Engineer: The surface this antibody Fv covers is a mostly helical patch on a DUF4298 domain-containing protein from Pasteurellaceae.

The target is: MLSKARLEQITKMEDILNETNDFLAEAEAFLEKWQAFLPKMETLERYYFDGDWREDYAAYEQGEIPPDLPCGVLGEDPVFNASVMQRELAVQWLKLISRILDNNK

The starting Fv is: VH: EVQLVQSGAEVKKPGASVKVSCKASGYTFTDPPIHWVRQAPGQGLEWIGGIRLIHDIIKYRQKFQGRVTMTADTSTSTVYMELSSLRSEDTAVYYCARLSLFKLPGGYTQAIGVWGQGTLVTVSS VL: DVQVTQSPSSLSASVGDRVTITCRSSQSAKDFYGYNQLSWYLHKPGKAPQLLIYEASNRVSGVPDRFSGSGSGTDFTLTISSLQPEDFATYYCMQRRDWRATFGQGTKVEIK

Modelled complex:
């Protein structure tokens, strides 16, 4: 018969395992969502960095866009800031991944 | 850490041109825009213009239009401001400055957060 | 063209005084997302300007909490709640709009 203290530790480890499984399921689901979102982010970045953004901004400056159309995307900063935020998050995730994969036992 | 290092002081005669350099280090050179600001003796800060390389957006304060040119060399991470047809009232300390990103709930905003050390340009006959 | 006017142009104060500086713009500082593109700077001779407040009311890390900013749209205020010896300087507000920056004319805070 295992001691009460060892049985309590087994229960605690079982609880942690259950939490771990729930967390990993959520992490996998988010990874899939992020992968599916990448084409949208790439479309937005291509528009801003390599596409028609400059021409659309010029049209905005000349009053050629209906005043009721939401056009925050044509602002100086918003798309650039979103692109920077994604890069910063990616760097933080790379640091986390490196720590997880460290062979130091 | 981003740092901006400017070229040294210049003494010029009226009618000449001056070209001040501003070298960036520590981060991606093309992000965000670089601005130029000056302060003449006894005067306030005066925006001259700004450059953003990503879209070749260059804006000058109207009073400098036609006398100022801003360029960049991405291979050396350096921005230049050239002011031509110098007058005695162009005597000033010239700063380059970079926008920095600042955190807000749900996003970011920008403000000028990094300044070069300043370059004194003296225009005297 | 945006015009930015500070008031007063100069003031004399003693250590411990409350100081209030106003900034008015001819055009709203709000961007498409409602953020005020208005910031406050401290400038001392021989030094580069120092950012104190961004987005009207947010202190930069390391700036003492005696500095506060308020306002929205076209009218903004910088307050120094208890003036310290190191606070004697010239203060500027600056508005970003349409890829341009516009400084107020400055407010010189002098020792009384």
């Amino acid at each position: 018969m295992l001691s009460k203290a060892r049985l309590e530790q087994i229960t605690k480890m079982e609880d942690i395992l259950n939490e771990t499984n729930d967390f990993l399921a959520e992490a996998e689901a988010f990874l899939e969502k992020w992968q599916a979102f990448l084409p949208k982010m790439e479309t937005l970045e291509r528009y801003y960095f390599d596409g028609d953004w400059r021409e659309d901004y010029a049209a905005y400056e000349q009053g050629e866009i209906p005043p009721d159309l939401p056009c925050g995307v044509l602002g100086e900063d918003p798309v650039f800031n979103a692109s920077v935020m994604q890069r910063e998050l990616a760097v933080q995730w790379l640091k986390l991944i490196s720590r997880i994969l460290d062979n130091n036992k | 850490e981003v740092q901006l290092v400017q070229s040294g002081a210049e003494v010029k005669k009226p009618g000449a041109s001056v070209k001040v350099s501003c070298k960036a280090s520590g981060y991606t050179f093309t992000d965000p825009p670089i601005h130029w600001v000056r302060q003449a003796p006894g005067q306030g800060l005066e925006w001259i213009g700004g450059i953003r390389l990503i879209h070749d957006i260059i804006k000058y304060r109207q009073k400098f239009q036609g006398r100022v040119t801003m360029t960049a060399d991405t291979s050396t991470s350096t921005v230049y401001m050239e002011l031509s047809s110098l007058r005695s009232e162009d005597t000033a300390v010239y700063y380059c400055a970079r926008l920095s990103l600042f955190k807000l709930p749900g996003g970011y905003t920008q403000a000028i957060g990094v300044w070069g050390q300043g370059t004194l340009v003296t225009v005297s006959s | 063209d945006v015009q930015v006017t500070q008031s007063p142009s100069s003031l004399s104060a003693s250590v411990g005084d409350r100081v209030t500086i106003t900034c008015r713009s001819s055009q709203s500082a709000k961007d498409f997302y409602g953020y005020n593109q208005l910031s406050w700077y401290l400038h001392k001779p021989g030094k580069a300007p120092q950012l104190l407040i961004y987005e009207a009311s947010n202190r930069v890390s390391g700036v003492p909490d005696r500095f506060s900013g308020s306002g929205s749209g076209t009218d903004f205020t910088l307050t120094i709640s208890s003036l310290q010896p190191e606070d004697f300087a010239t203060y500027y507000c600056m508005q970003r709009r349409d890829w341009r920056a516009t400084f107020g004319q400055g407010t010189k805070v002098e020792i009384k």

Analyst: The patch includes an aromatic stretch from Tyr48 to Tyr60, a loop leading into the acidic pair Glu76 and Asp77, and a helix bearing Phe80, Asn81, Val84 and Met85. Numbering is sequential along each chain, and binder residues carry VH or VL. All structures and binding outcomes here are computed, not measured.

Engineer: The first step is VH Asp56→Ala/Ile57→Leu, in CDR-H2. Both old residues graze target Arg54, and the isoleucine also brushes Trp53. Does this compromise recognition?

Analyst: No, predicted recognition is about the same, so the start remains the parent, the design each step builds on. The alanine still only grazes Arg54, while the leucine rests against Arg54 and Tyr57 without evident benefit.

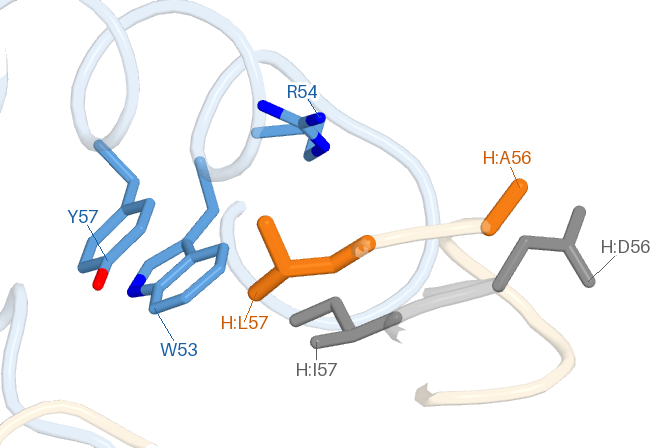
VH Asp56→Ala/Ile57→Leu, with old side chains gray, new ones orange, and target Trp53, Arg54 and Tyr57 blue. Each close-up shows one of several predicted models, with close polar atoms joined by dashes; the text follows the consensus of the predictions, so the two can differ.

Engineer: In CDR-L3, VL Trp99 lies against target Trp53, Tyr57 and Glu76, hydrogen-bonding to Tyr57 and, through its backbone, Glu76. Does VL Trp99→Tyr make a better binder?

Analyst: Yes, it is predicted to, and it becomes the parent. Tyrosine gives up Trp53 and the hydrogen bond to Tyr57 but keeps the rest, while VH Ile57 gains contact with Tyr57. A smaller ring may let neighbouring loops settle.

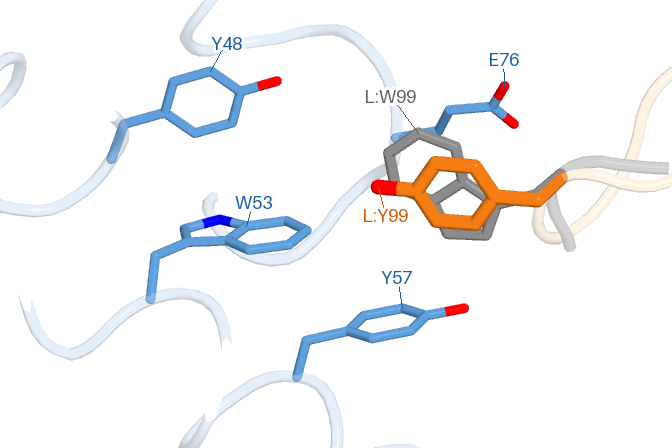
VL Trp99→Tyr beside target Tyr48, Trp53, Tyr57 and Glu76.

Engineer: VH Gly107, in CDR-H3, just reaches target Met85. Would VH Gly107→Arg bind less well than the parent?

Analyst: No, it is expected to bind better, and it is kept. Arginine also only skims Met85, so its own contacts don't explain the gain. VH Lys103 now leans on Met85, suggesting an indirect effect.

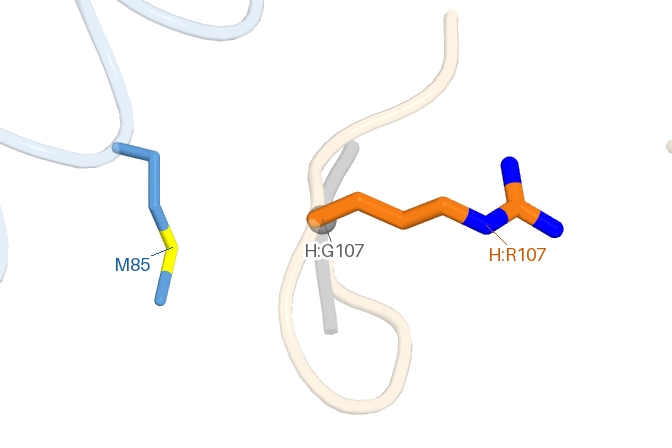
VH Gly107→Arg near target Met85.

Engineer: VL Tyr99 touches target Tyr57 and Glu76. If the parent acquires VL Tyr99→Thr, which way does binding move?

Analyst: Upward, the prediction says, and threonine carries forward. It leaves Tyr57, keeps the backbone bond to Glu76 and adds a side-chain hydrogen bond there. VH Arg52 gains salt bridges to Glu76 and Asp77, while VL Arg96 loses its bridge to Glu76. A small polar residue probably fits beside the acidic pair better than either ring.

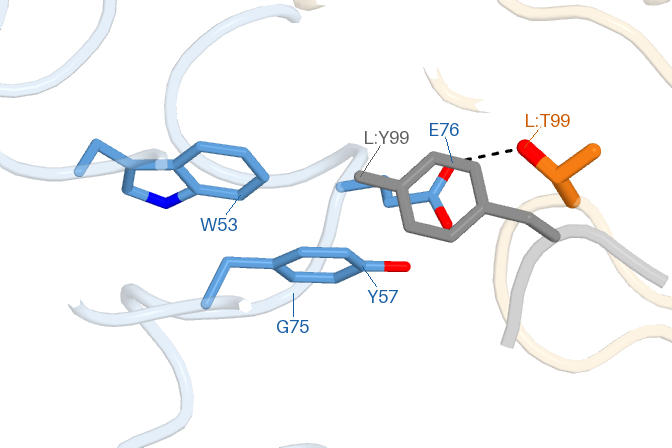
VL Tyr99→Thr with target Trp53, Tyr57, Gly75 and Glu76.

Engineer: In CDR-H3, VH Lys103 rests on target Met85. Does VH Lys103→Val compromise recognition?

Analyst: Yes, predicted recognition suffers, so lysine stays. Valine makes no lasting target contact, and VH Leu101 loses Phe80. The short, branched side chain probably cannot reach the methionine as lysine's long hydrocarbon stem does.

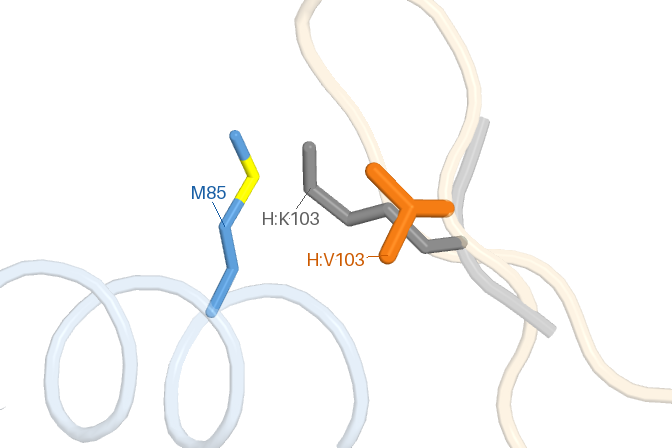
VH Lys103→Val near target Met85.

Engineer: VL Asp98, in CDR-L3, touches target Glu76 and hydrogen-bonds to its backbone, close to the like charges of Glu76 and Asp77. Does VL Asp98→Val make a better binder?

Analyst: No, a far worse one by prediction, and the parent stands. Valine contacts Tyr57 instead, the backbone bond disappears, and VH Arg52 loses its salt bridge to Glu76. That polar network seems worth more than relief from charge repulsion.

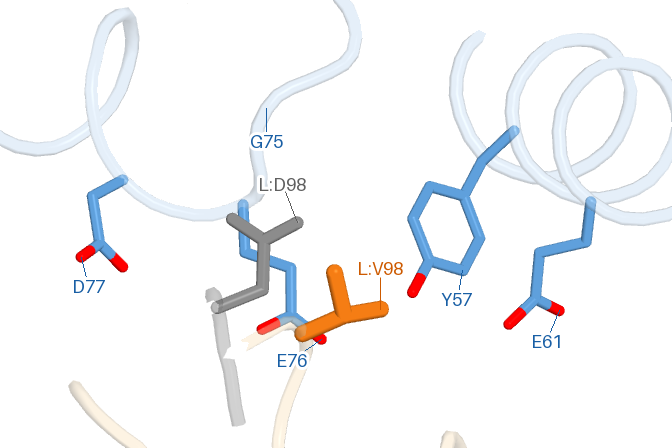
VL Asp98→Val among target Tyr57, Glu61, Gly75, Glu76 and Asp77.

Engineer: In CDR-H2, VH His55 sits against target Tyr48, Trp53 and Arg54 and hydrogen-bonds to the Tyr48 backbone. Would VH His55→Leu bind less well?

Analyst: No, about as well in the model, and histidine stays. Leucine loses that bond but still covers Tyr48 and Trp53, and VH Asp56 gains a salt bridge to Arg54. These changes may offset each other.

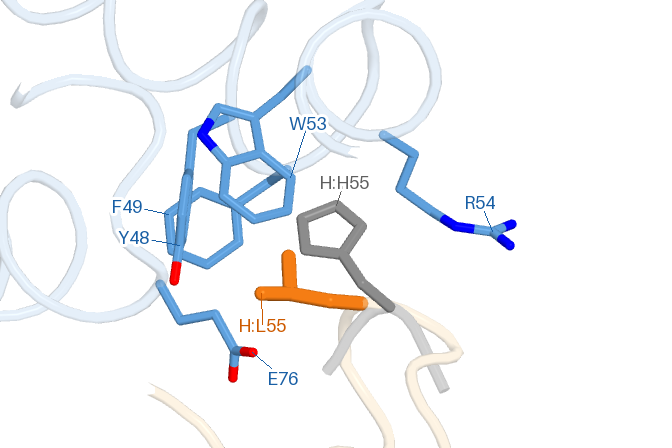
VH His55→Leu with target Tyr48, Phe49, Trp53 and Arg54.

Engineer: VH Pro32, in CDR-H1, has no stable target contact, and VH Lys103 touches Met85. With VH Pro32→Leu/Lys103→Arg, which direction would binding move?

Analyst: Most likely upward, as computed, and both mutations join the parent. Leucine reaches target Phe80, and arginine keeps the Met85 contact. Added hydrophobic packing is a plausible cause, but neither mutation appears alone, so the credit can't be assigned.

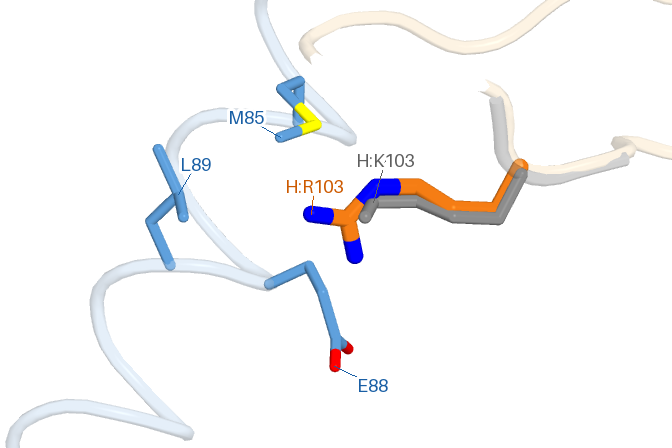
VH Lys103→Arg beside target Met85, Glu88 and Leu89.

Engineer: VH Tyr108, in CDR-H3, spans target Asn81, Val84, Met85 and Glu88, with its backbone bonded to Asn81. Does VH Tyr108→Leu compromise recognition?

Analyst: No, modelled recognition is essentially unaffected, and the parent is unchanged. Leucine keeps everything except Glu88, so an aliphatic side chain apparently covers this helix about as well as a ring.

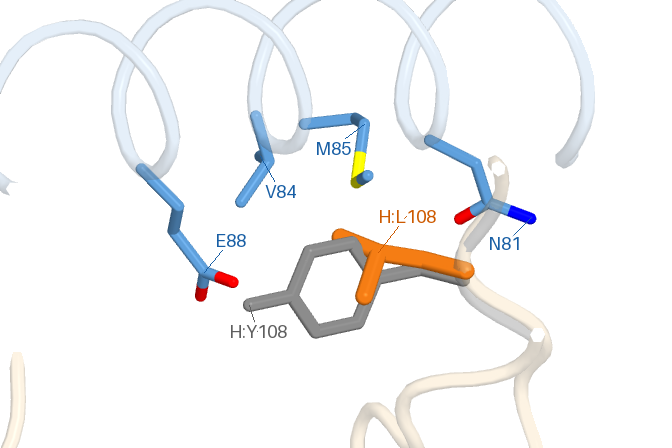
VH Tyr108→Leu along target Asn81, Val84, Met85 and Glu88.

Engineer: In CDR-H2, VH Arg52 presses on target Glu76 and forms salt bridges with it and Asp77. Does VH Arg52→His make a better binder?

Analyst: No, it is predicted to be much the same, so arginine remains. Histidine touches Glu76 without either bridge. Perhaps those charge pairs only just repay the cost of shedding water.

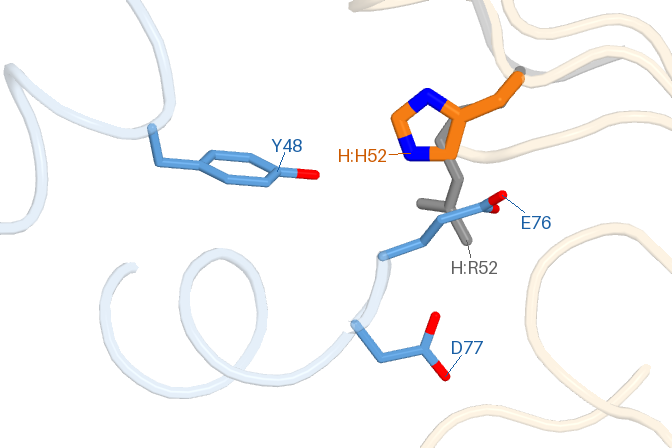
VH Arg52→His near target Tyr48, Glu76 and Asp77.

Engineer: VL Phe32, in CDR-L1, lies over target Pro70, Cys71 and Gly72. Would VL Phe32→His bind less well than the parent?

Analyst: No, it is expected to bind about as well, and it isn't adopted. Histidine keeps Cys71 and Gly72 and exchanges Pro70 for a hydrogen bond to Tyr60, apparently an even trade.

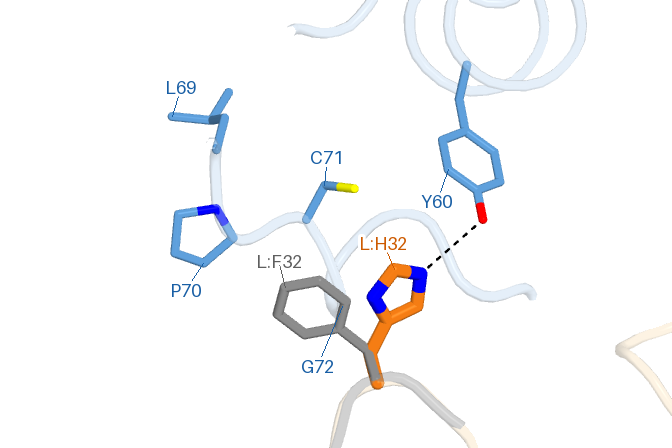
VL Phe32→His with target Tyr60, Pro70, Cys71 and Gly72.

Engineer: VH Ile54, in CDR-H2, nestles against target Tyr48, Phe49 and Phe80. Supposing the parent takes VH Ile54→Asn, where does binding go?

Analyst: Probably nowhere; the prediction stays flat and isoleucine is retained. Asparagine only brushes those rings, so snug hydrophobic contact here may contribute less than it appears to.

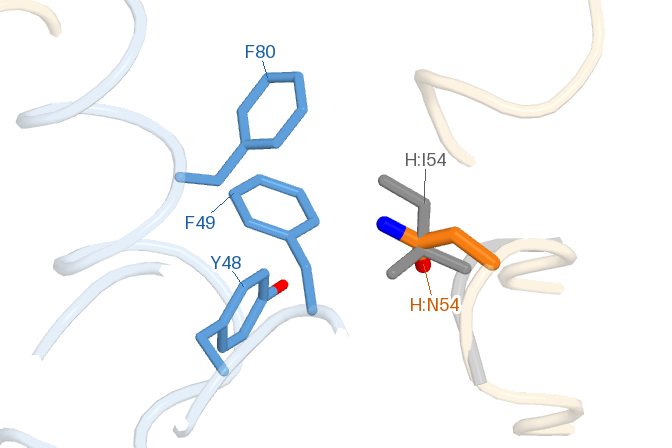
VH Ile54→Asn beside target Tyr48, Phe49 and Phe80.

Engineer: VH Arg52 still pairs with target Glu76 and Asp77. Does VH Arg52→Asp compromise recognition?

Analyst: No, computed recognition holds about level, and the parent stays. Aspartate loses both bridges and puts a negative charge near Glu76. The contacts don't explain this tolerance, though together with the histidine result it suggests charge matters little here.

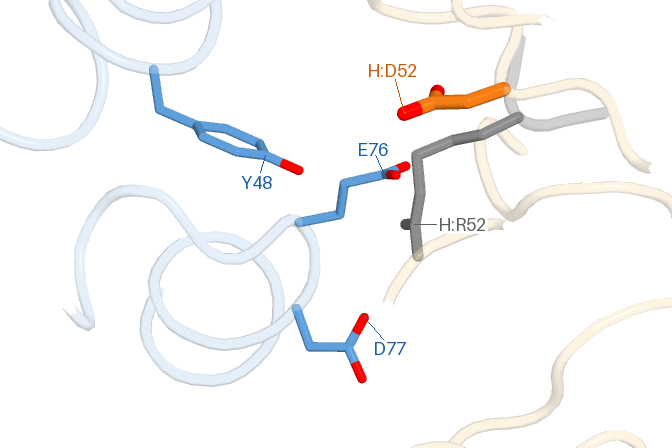
VH Arg52→Asp near target Tyr48, Glu76 and Asp77.

Engineer: VH Tyr108 covers the target helix from Asn81 to Glu88, and VL Asp98 bonds to the Glu76 backbone. Does VH Tyr108→His/VL Asp98→Tyr make a better binder?

Analyst: No, the prediction is far worse, and neither is kept. Histidine stays on the helix and hydrogen-bonds to Glu88. Tyrosine contacts Tyr57, Tyr60 and Glu76 and bonds to Tyr60, but loses the bond to the Glu76 backbone. That loss, shared with VL Asp98→Val, is the likelier cause, though this step doesn't isolate it.

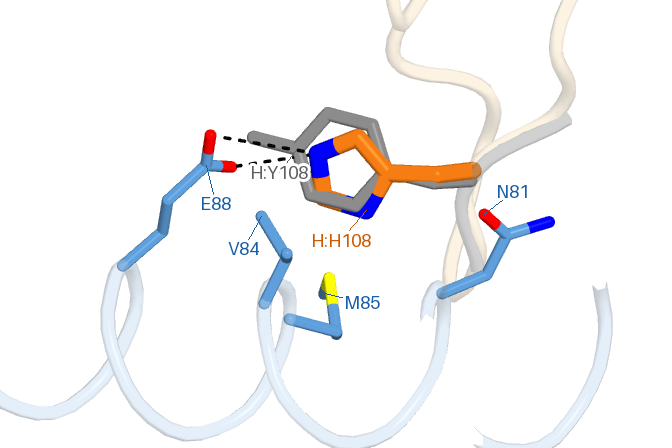
VH Tyr108→His along target Asn81, Val84, Met85 and Glu88.

Engineer: Which design comes out best overall?

Analyst: The one carrying VH Pro32→Leu/Lys103→Arg/Gly107→Arg and VL Trp99→Thr. It is predicted to bind far better than the start, with a confidently modelled interface.

Its sequence is: VH: EVQLVQSGAEVKKPGASVKVSCKASGYTFTDLPIHWVRQAPGQGLEWIGGIRLIHDIIKYRQKFQGRVTMTADTSTSTVYMELSSLRSEDTAVYYCARLSLFRLPGRYTQAIGVWGQGTLVTVSS VL: DVQVTQSPSSLSASVGDRVTITCRSSQSAKDFYGYNQLSWYLHKPGKAPQLLIYEASNRVSGVPDRFSGSGSGTDFTLTISSLQPEDFATYYCMQRRDTRATFGQGTKVEIK

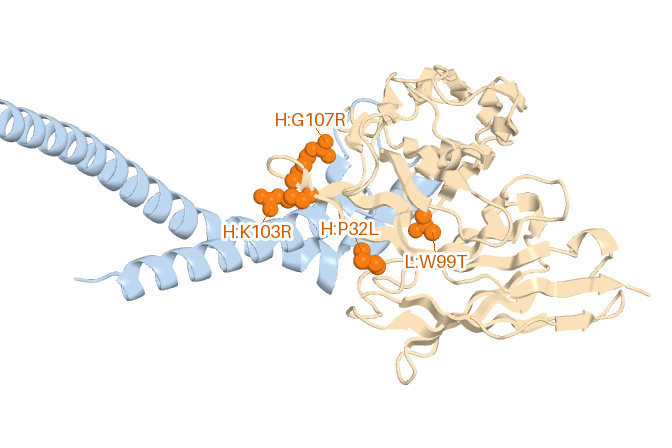
The whole final complex, with the target pale blue, the binder pale orange, and side chains that differ from the start as orange spheres.

Engineer: So what does this target want from a binder?

Analyst: The predictions favor small polar side chains that hydrogen-bond to target Glu76: aspartate at VL 98 and threonine at VL 99. Along the Phe80 to Met85 helix, they favor a long side chain, lysine or arginine, at VH 103, and arginine over glycine at VH 107. Leucine at VH 32 is favored at least in company with VH Arg103.

VH 52, 54, 55 and 108 and VL 32 line the interface but tolerate the replacements tried, so a visible salt bridge or hydrophobic contact need not be essential. The predictions argue against a bulky ring at VL 99, a short side chain like valine at VH 103 and, most strongly, trading VL Asp98 for a hydrophobic residue, even though it sits beside like charges.